# Mutating a nanobody against a Rhizobiaceae endonuclease domain-containing protein

The starting design was a 124-residue nanobody set against the helices and an exposed strand of its target, an endonuclease domain-containing protein from Rhizobiaceae. Every structure and binding outcome here was computed, not measured.

Target sequence: MWDILRDFRPRGARFRRETPIGPYIADFAWLSAKIVVEVDGDSHETESGRKHDARRDAFLQSQGFTVLRFDNDQVLDGPDHVTVTIEGRIASHLRKETA

Starting nanobody: QVQLVESGGGLVQAGGSLRLSCAASERISDGYVMGWFRQAPGKEREFVAAIVWLSGRTDYADSVKGRFTISRDNNKNTISLQMNSLKPEDTAVYYCAAIDVAAGVVNVRNYSHWGQGTQVTVSS

The two are predicted to dock like this:
Amino acid sequence: MWDILRDFRPRGARFRRETPIGPYIADFAWLSAKIVVEVDGDSHETESGRKHDARRDAFLQSQGFTVLRFDNDQVLDGPDHVTVTIEGRIASHLRKETA
Amino acid sequence: QVQLVESGGGLVQAGGSLRLSCAASERISDGYVMGWFRQAPGKEREFVAAIVWLSGRTDYADSVKGRFTISRDNNKNTISLQMNSLKPEDTAVYYCAAIDVAAGVVNVRNYSHWGQGTQVTVSS
Repeated sequence: MWDILRDFRPRGARFRRETPIGPYIADFAWLSAKIVVEVDGDSHETESGRKHDARRDAFLQSQGFTVLRFDNDQVLDGPDHVTVTIEGRIASHLRKETA
Repeated sequence: QVQLVESGGGLVQAGGSLRLSCAASERISDGYVMGWFRQAPGKEREFVAAIVWLSGRTDYADSVKGRFTISRDNNKNTISLQMNSLKPEDTAVYYCAAIDVAAGVVNVRNYSHWGQGTQVTVSS
């Protein structure tokens, strides 16, 4: 994931790893754009993990963040699809800044 | 809500070509990524191709690179999948899908909008 996000730096993206946001640590965050990228392990497949993710997502949304959530195997097995999805979010943000 | 309708599926011989189309019921906003997925009998649904609506950036599964081309038509609110050099392994139900990546929380494994699917059968 980090290698994918770093490739967007020339376009103005400023992601940081393991970024504190309130009571949570985001896997990757671009704070000024309020964009969070999360890579989930197997814990999201449990009811307890889904409840935790929902609380975290609700908090991040309440602070104005958008969250892109990927599974670990999506990042490993389909990095090109992951890249296209992230590019879509970044392009949308950058268009709003130039308007 | 965006509704997606696929067309263009059918029976084709190996080595042949087919063009799928997907029409959206509403204007697609700048935050959308649209794509094609497929599912063969007894297999999990797999990614085929995606296009970023705003930028036009595309990507493809390795199994289809060089043979399939995804495109968009902003005026018609459509995406298309041109499938060339078709193989029997390409036989599947093909689904058009969309996700708004600028929405609040997005789980990318689960696109938020899906068509009903169109059957593509490649005979040898």

Numbering runs sequentially along each chain, without an antibody scheme.

In the binder's CDR3 loop, G104, V106 and V108 made backbone hydrogen bonds with the target strand at V67 and R69, while binder R109 formed a salt bridge with target D71. CDR2 lay across the target helix bearing V84, E87, G88 and A91. In CDR1, D30 paired with target R95, and framework F47 rested on target H81. Binder D59 and D62 sat close to another acid, target D80.

Each variant mutated the running best, initially this nanobody.

## 1. V101->L, G104->T, Y111->A

The predicted verdict on this variant was a greatly impaired binder. In CDR3, V101 had rested on target G88 and R89, G104 had bonded to the target strand, and Y111 had hydrogen-bonded to target H81. No reliable pose emerged, so crowding by leucine or threonine was only a possible explanation.

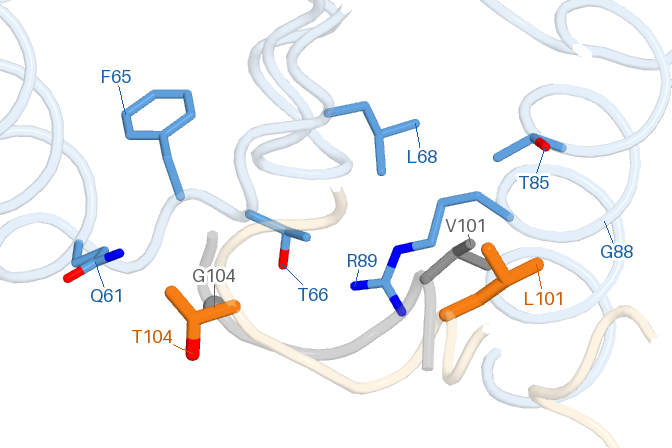
V101->L and G104->T near target T66, L68, G88 and R89, with old side chains gray, new ones orange and target residues blue. In every panel, a dashed line is a polar contact in that particular model; the description keeps to bonds found in a majority of the models.

## 2. D30->T, V108->I, Y111->L

Predicted binding after these mutations was reduced. D30 had paired with target R95, V108 had nestled against target F70 and T85, and Y111 had met target H81. Isoleucine may have been too large at position 108, but the variant could not be placed with confidence, and no mutation could be blamed alone.

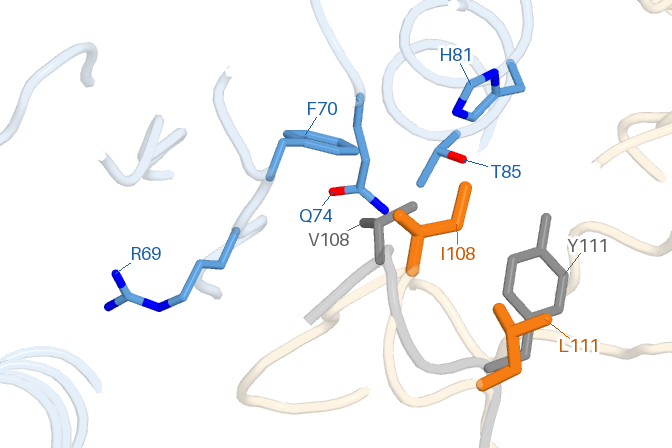
V108->I and Y111->L near target F70, H81 and T85.

## 3. V33->R, V101->D

Applied to the running best, this pair was predicted to disfavor binding strongly. V33 in CDR1 had grazed target V84, T85 and G88, beside the spot covered by binder V101. The new pose was uncertain, though partly burying charges where valines had sat would plausibly cost them favorable interactions with water.

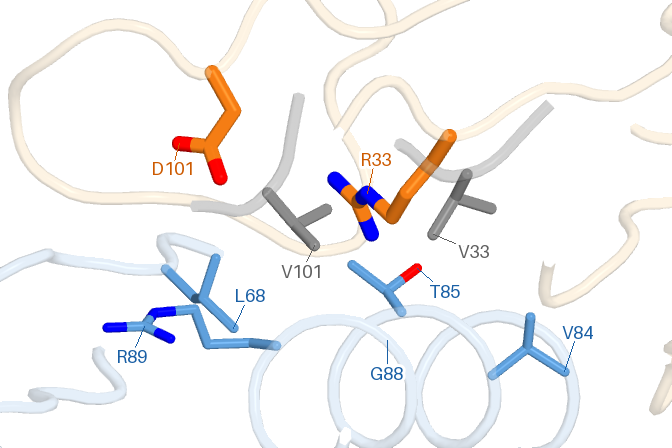
V101->D and V33->R, laid onto the earlier pose, near target V84, T85, G88 and R89.

## 4. V33->L, V105->N

The computed verdict here was an impaired binder, with no dependable pose. V105 in CDR3 had lain against target D57, Q61 and V67. Polar asparagine may have covered their carbon atoms less well, or leucine may have lacked room where V33 had only brushed the helix.

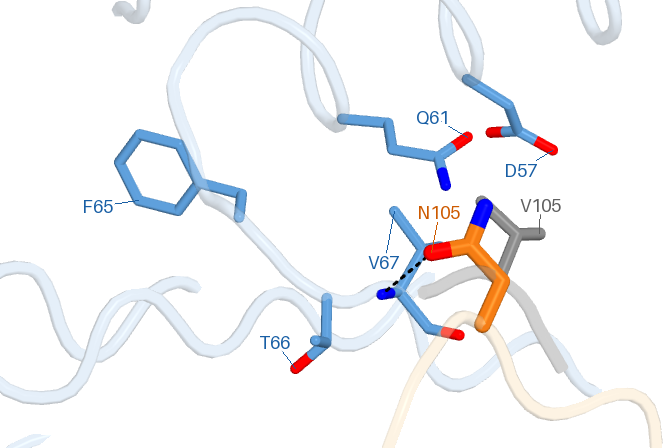
V105->N near target D57, Q61 and V67.

## 5. D59->N, V105->I, N110->D

Predicted binding after these mutations improved, and all three entered the running best. In CDR2, N59 still touched target D80 and V84, but its hydrogen bond moved from the target backbone at H81 to that at D80. Removing the charge probably relieved repulsion. I105 kept valine's partners, and position 110 in CDR3 had no lasting contact before or after.

Binder F37, F47 and A50 gained contacts with target H81, D80 and V84, respectively. Some packing by binder D30 and V52 disappeared, as did the bond from S55 to target E87.

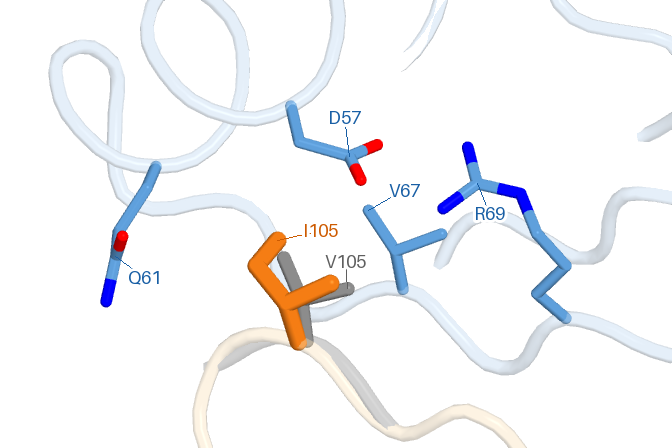
V105->I near target D57, Q61, V67 and R69.

## 6. R57->S, I105->G, V108->F

Applied to the new running best, these mutations strongly disfavored modelled binding. R57 in CDR2 had leaned on target E87. Glycine removed the side chain covering target D57, Q61 and V67, while phenylalanine added bulk where V108 had met target F70 and T85. Either CDR3 change could have hurt, but no trustworthy pose showed how.

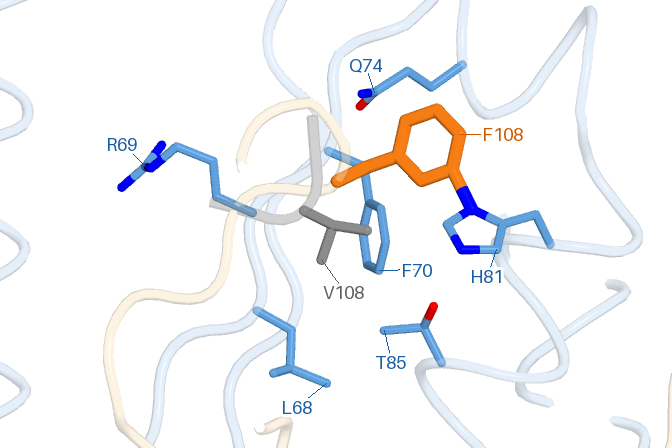
V108->F near target L68, F70, H81 and T85.

## 7. G31->H, V52->W

This variant was predicted to be a far poorer binder. G31 in CDR1 had skimmed target S92, and V52 in CDR2 had sat against target E87 and G88. The placement was unresolved, but a valine lying so near the helix backbone probably left little space for tryptophan.

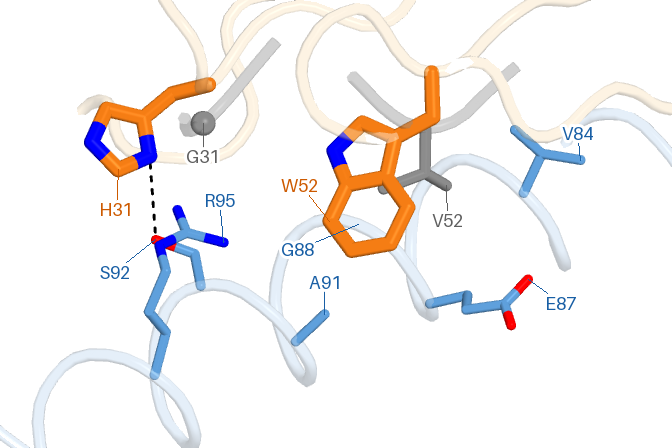
V52->W and G31->H near target E87, G88 and S92.

## 8. L54->I, G104->L

Computed binding after this pair was reduced. L54 in CDR2 had contacted target A91 and R95, while G104 had bonded to the backbone of target V67. Glycine permits backbone shapes that leucine resists, so strand pairing may have suffered, although no pose was firm enough to tell.

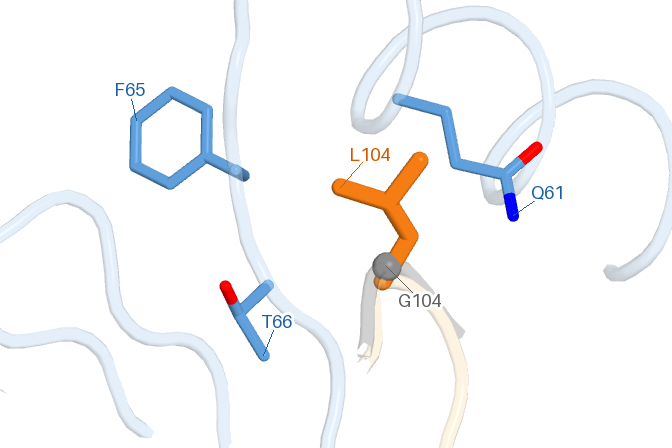
G104->L near target Q61, F65 and T66.

## 9. D30->K, R109->K

Applied to the running best, these mutations were predicted to be roughly neutral and were not kept. K109 preserved the packing and salt bridge with target D71. K30 replaced the salt bridge to target R95 with neighboring positive charges, which suggested that this CDR1 bridge contributed little.

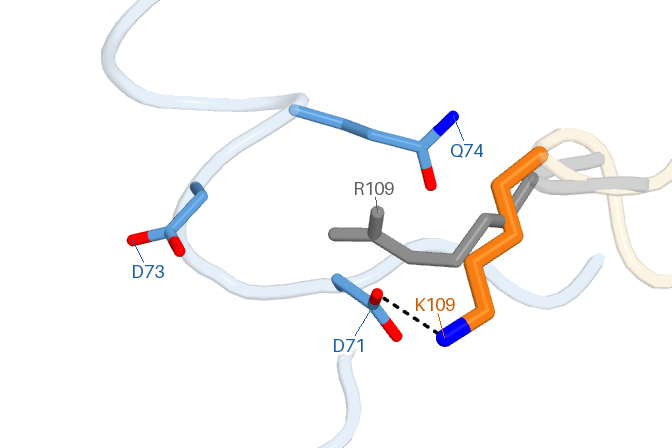
R109->K near target D71, D73 and Q74.

## 10. L54->S, Y111->D

The predicted verdict was a greatly improved binder, which became the running best. S54 gave up leucine's contact with target A91, stayed against target R95 and added a backbone hydrogen bond to it. D111 lost tyrosine's packing and hydrogen bond with target H81 and found no steady partner. Binder N59 and V101 also shed some packing.

The new bond may have helped, but the contacts did not explain so large a gain. Tyrosine 111 was evidently dispensable here, making its loss a doubtful explanation for variants 1 and 2.

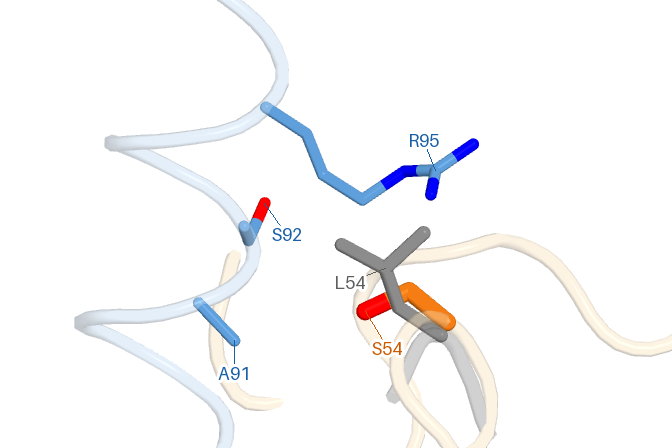
L54->S near target A91, S92 and R95.

## 11. S29->T, N59->D

Predicted binding after these mutations fell. Position 29 in CDR1 had no steady target contact with either side chain. D59 stayed on target V84 but lost the hydrogen bond to target D80 and put a negative charge back beside it. Together with variant 5, this pointed to a preference for the neutral amide.

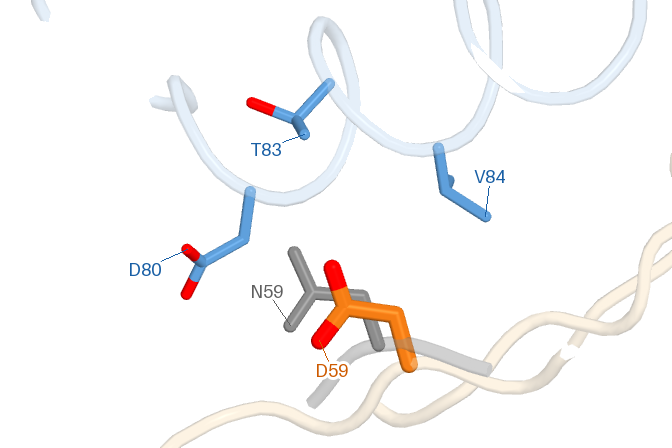
N59->D near target D80, T83 and V84.

## 12. A50->L, R57->K

Applied to the running best, this CDR2 pair was predicted to disfavor binding sharply. R57 had by now formed a salt bridge with target E87 while touching target R11, a like charge. Lysine kept the bridge but lost the packing on R11. L50 met target V84 as alanine had. These similar contacts explained little, though leucine's bulk may have strained the fit.

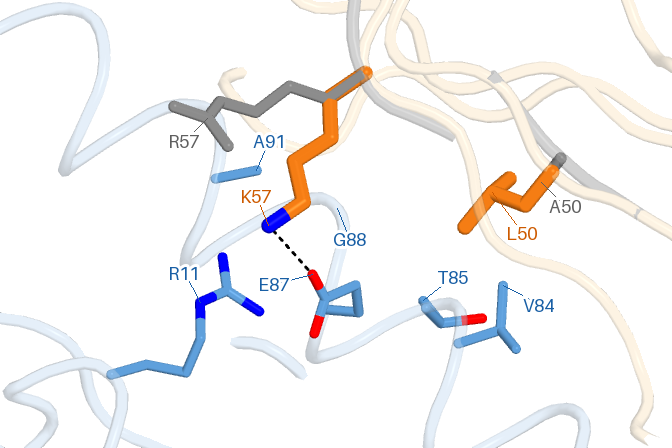
R57->K and A50->L near target R11, V84 and E87, with the old binder laid onto the new pose.

## 13. D30->W, R57->E

The computed verdict was an about equivalent binder, and the running best stood. W30 replaced the salt bridge to target R95 with packing. E57 lost the bridge to target E87 and faced it with a like charge, but also ended the approach to target R11. These effects may have offset one another, or neither bridge mattered much.

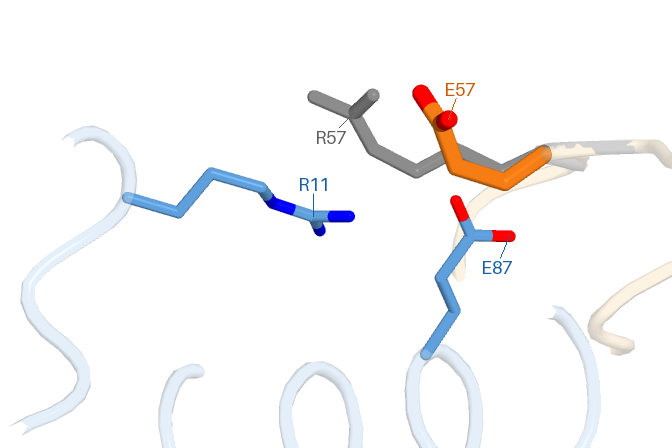
R57->E near target R11 and E87.

## 14. S55->P, R57->S

Modelled binding after these mutations improved, and both were carried forward. S57 hydrogen-bonded to target E87 without holding a positive charge near target R11. S55 had only grazed target A91, and P55 lightly touched both it and target R95. Relief of repulsion, stiffening of CDR2 by proline, or both could have produced the gain.

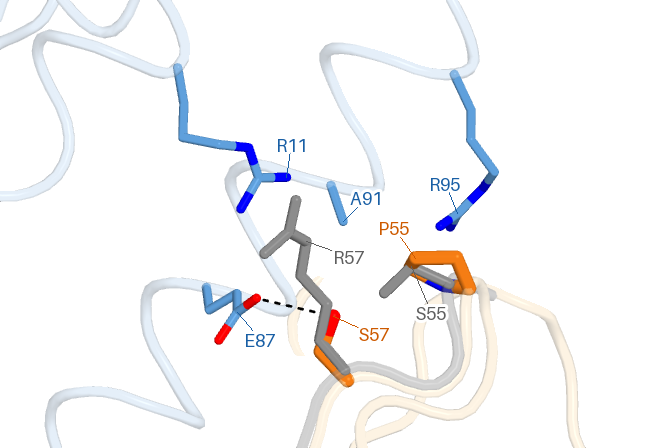
R57->S and S55->P near target R11, E87, A91 and R95.

## 15. G31->F, V33->P, R109->M

Applied to the running best, this set heavily disfavored predicted binding and left the pose uncertain. G31 and V33 had made only glancing contact with the target helix, so a large ring or a proline may have distorted CDR1. Uncharged methionine also could not retain R109's salt bridge with target D71.

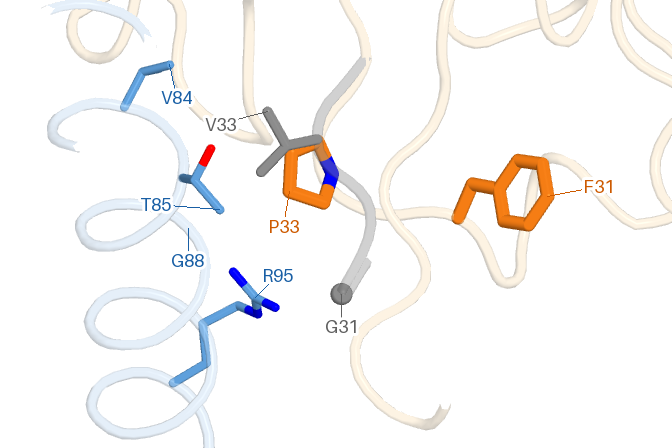
G31->F and V33->P, laid onto the earlier pose, near target V84, T85, G88 and R95.

## 16. V52->L, N59->P

The prediction for this variant was a severely impaired binder. L52 retained valine's contacts with target E87 and G88, perhaps with more crowding. P59 still touched target V84 but lost the hydrogen bond to target D80, and proline may also have disturbed the binder's backbone.

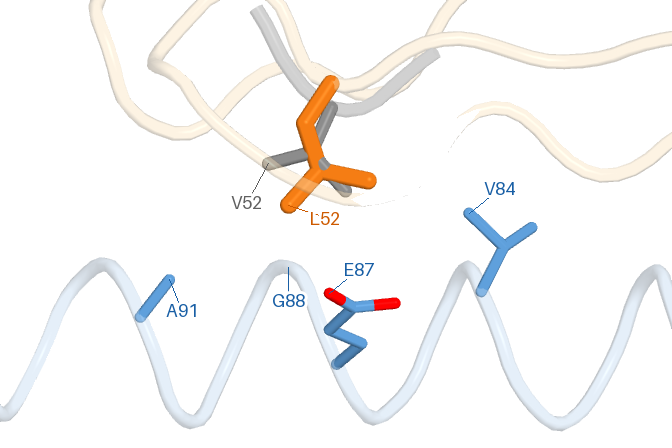
V52->L near target V84, E87, G88 and A91.

## 17. S29->T, V108->F

Predicted binding after this pair was greatly reduced. T29 again had no stable partner. F108 kept the backbone bond to target R69 and contacts with target F70 and T85, but left L68 for Q74 and H81 on the target. Binder V101 also lost target L68, and binder N59 lost its bond to target D80. The ring probably displaced neighboring parts of the interface, consistent with variant 6.

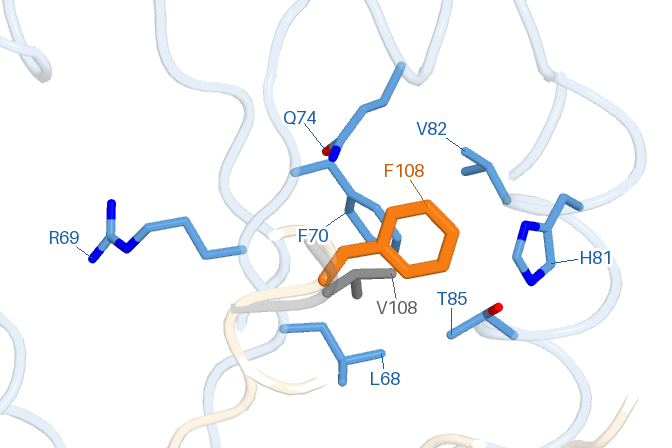
V108->F near target L68, F70, Q74, H81 and T85.

## 18. A50->I, A103->S

Applied to the running best, these mutations were predicted to disfavor binding strongly. In CDR3, S103 lost alanine's faint contact with target T66. I50 still met target V84, but binder V52 came off target E87 and binder N59 lost its bond to target D80. As in variant 12, extra bulk at position 50 may have disturbed how CDR2 sat on the helix.

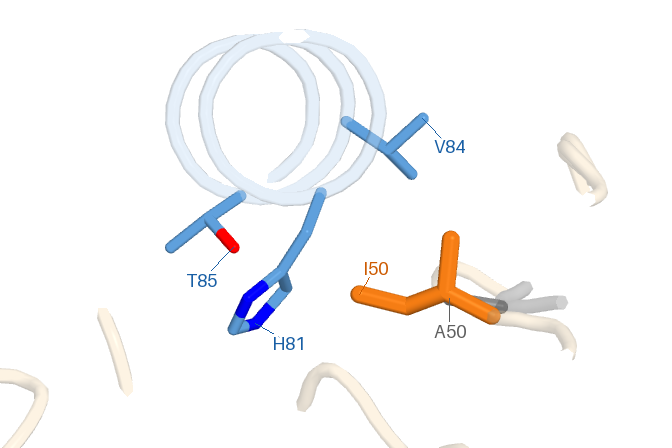
A50->I near target H81, V84 and T85.

## The best design and what the target favored

Variant 14 was the best overall, with far better predicted binding than the start and a confidently modelled interface. It carried L54->S, S55->P, R57->S, D59->N, V105->I, N110->D and Y111->D.

Final nanobody: QVQLVESGGGLVQAGGSLRLSCAASERISDGYVMGWFRQAPGKEREFVAAIVWSPGSTNYADSVKGRFTISRDNNKNTISLQMNSLKPEDTAVYYCAAIDVAAGIVNVRDDSHWGQGTQVTVSS

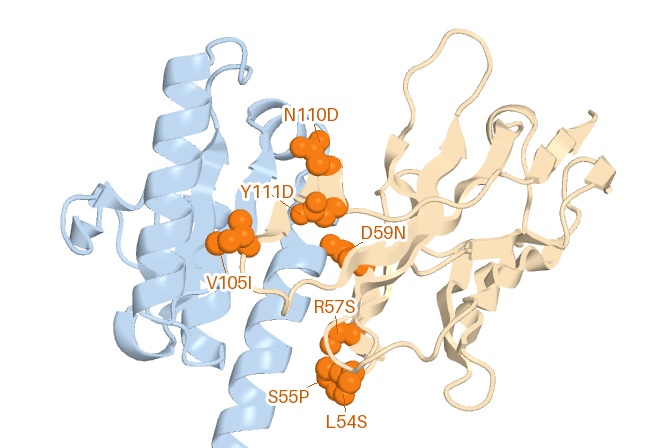
The final complex, with the target pale blue, the binder pale orange and side chains that differ from the start as orange spheres.

The predictions favored a CDR3 paired with the target strand through binder G104, V106 and V108. Modest aliphatic side chains suited this surface: valine at 101, 106 and 108 around target L68, and isoleucine or valine at 105. Arginine or lysine at 109 could pair with target D71.

Along the helix, they favored compact A50 and V52 in the binder, flanked by small, neutral hydrogen-bonding residues: S54 at target R95, S57 at target E87 and N59 at target D80. The salt bridges from binder positions 30 and 57 and the tyrosine at 111 appeared dispensable.

Because mutations always came in groups, these individual preferences remained inferences. The predictions argued chiefly against enlarging binder positions 31, 33, 50, 52, 104 or 108, charging 101, losing the hydrophobic side chain at 105, or placing an acid at 59 beside target D80.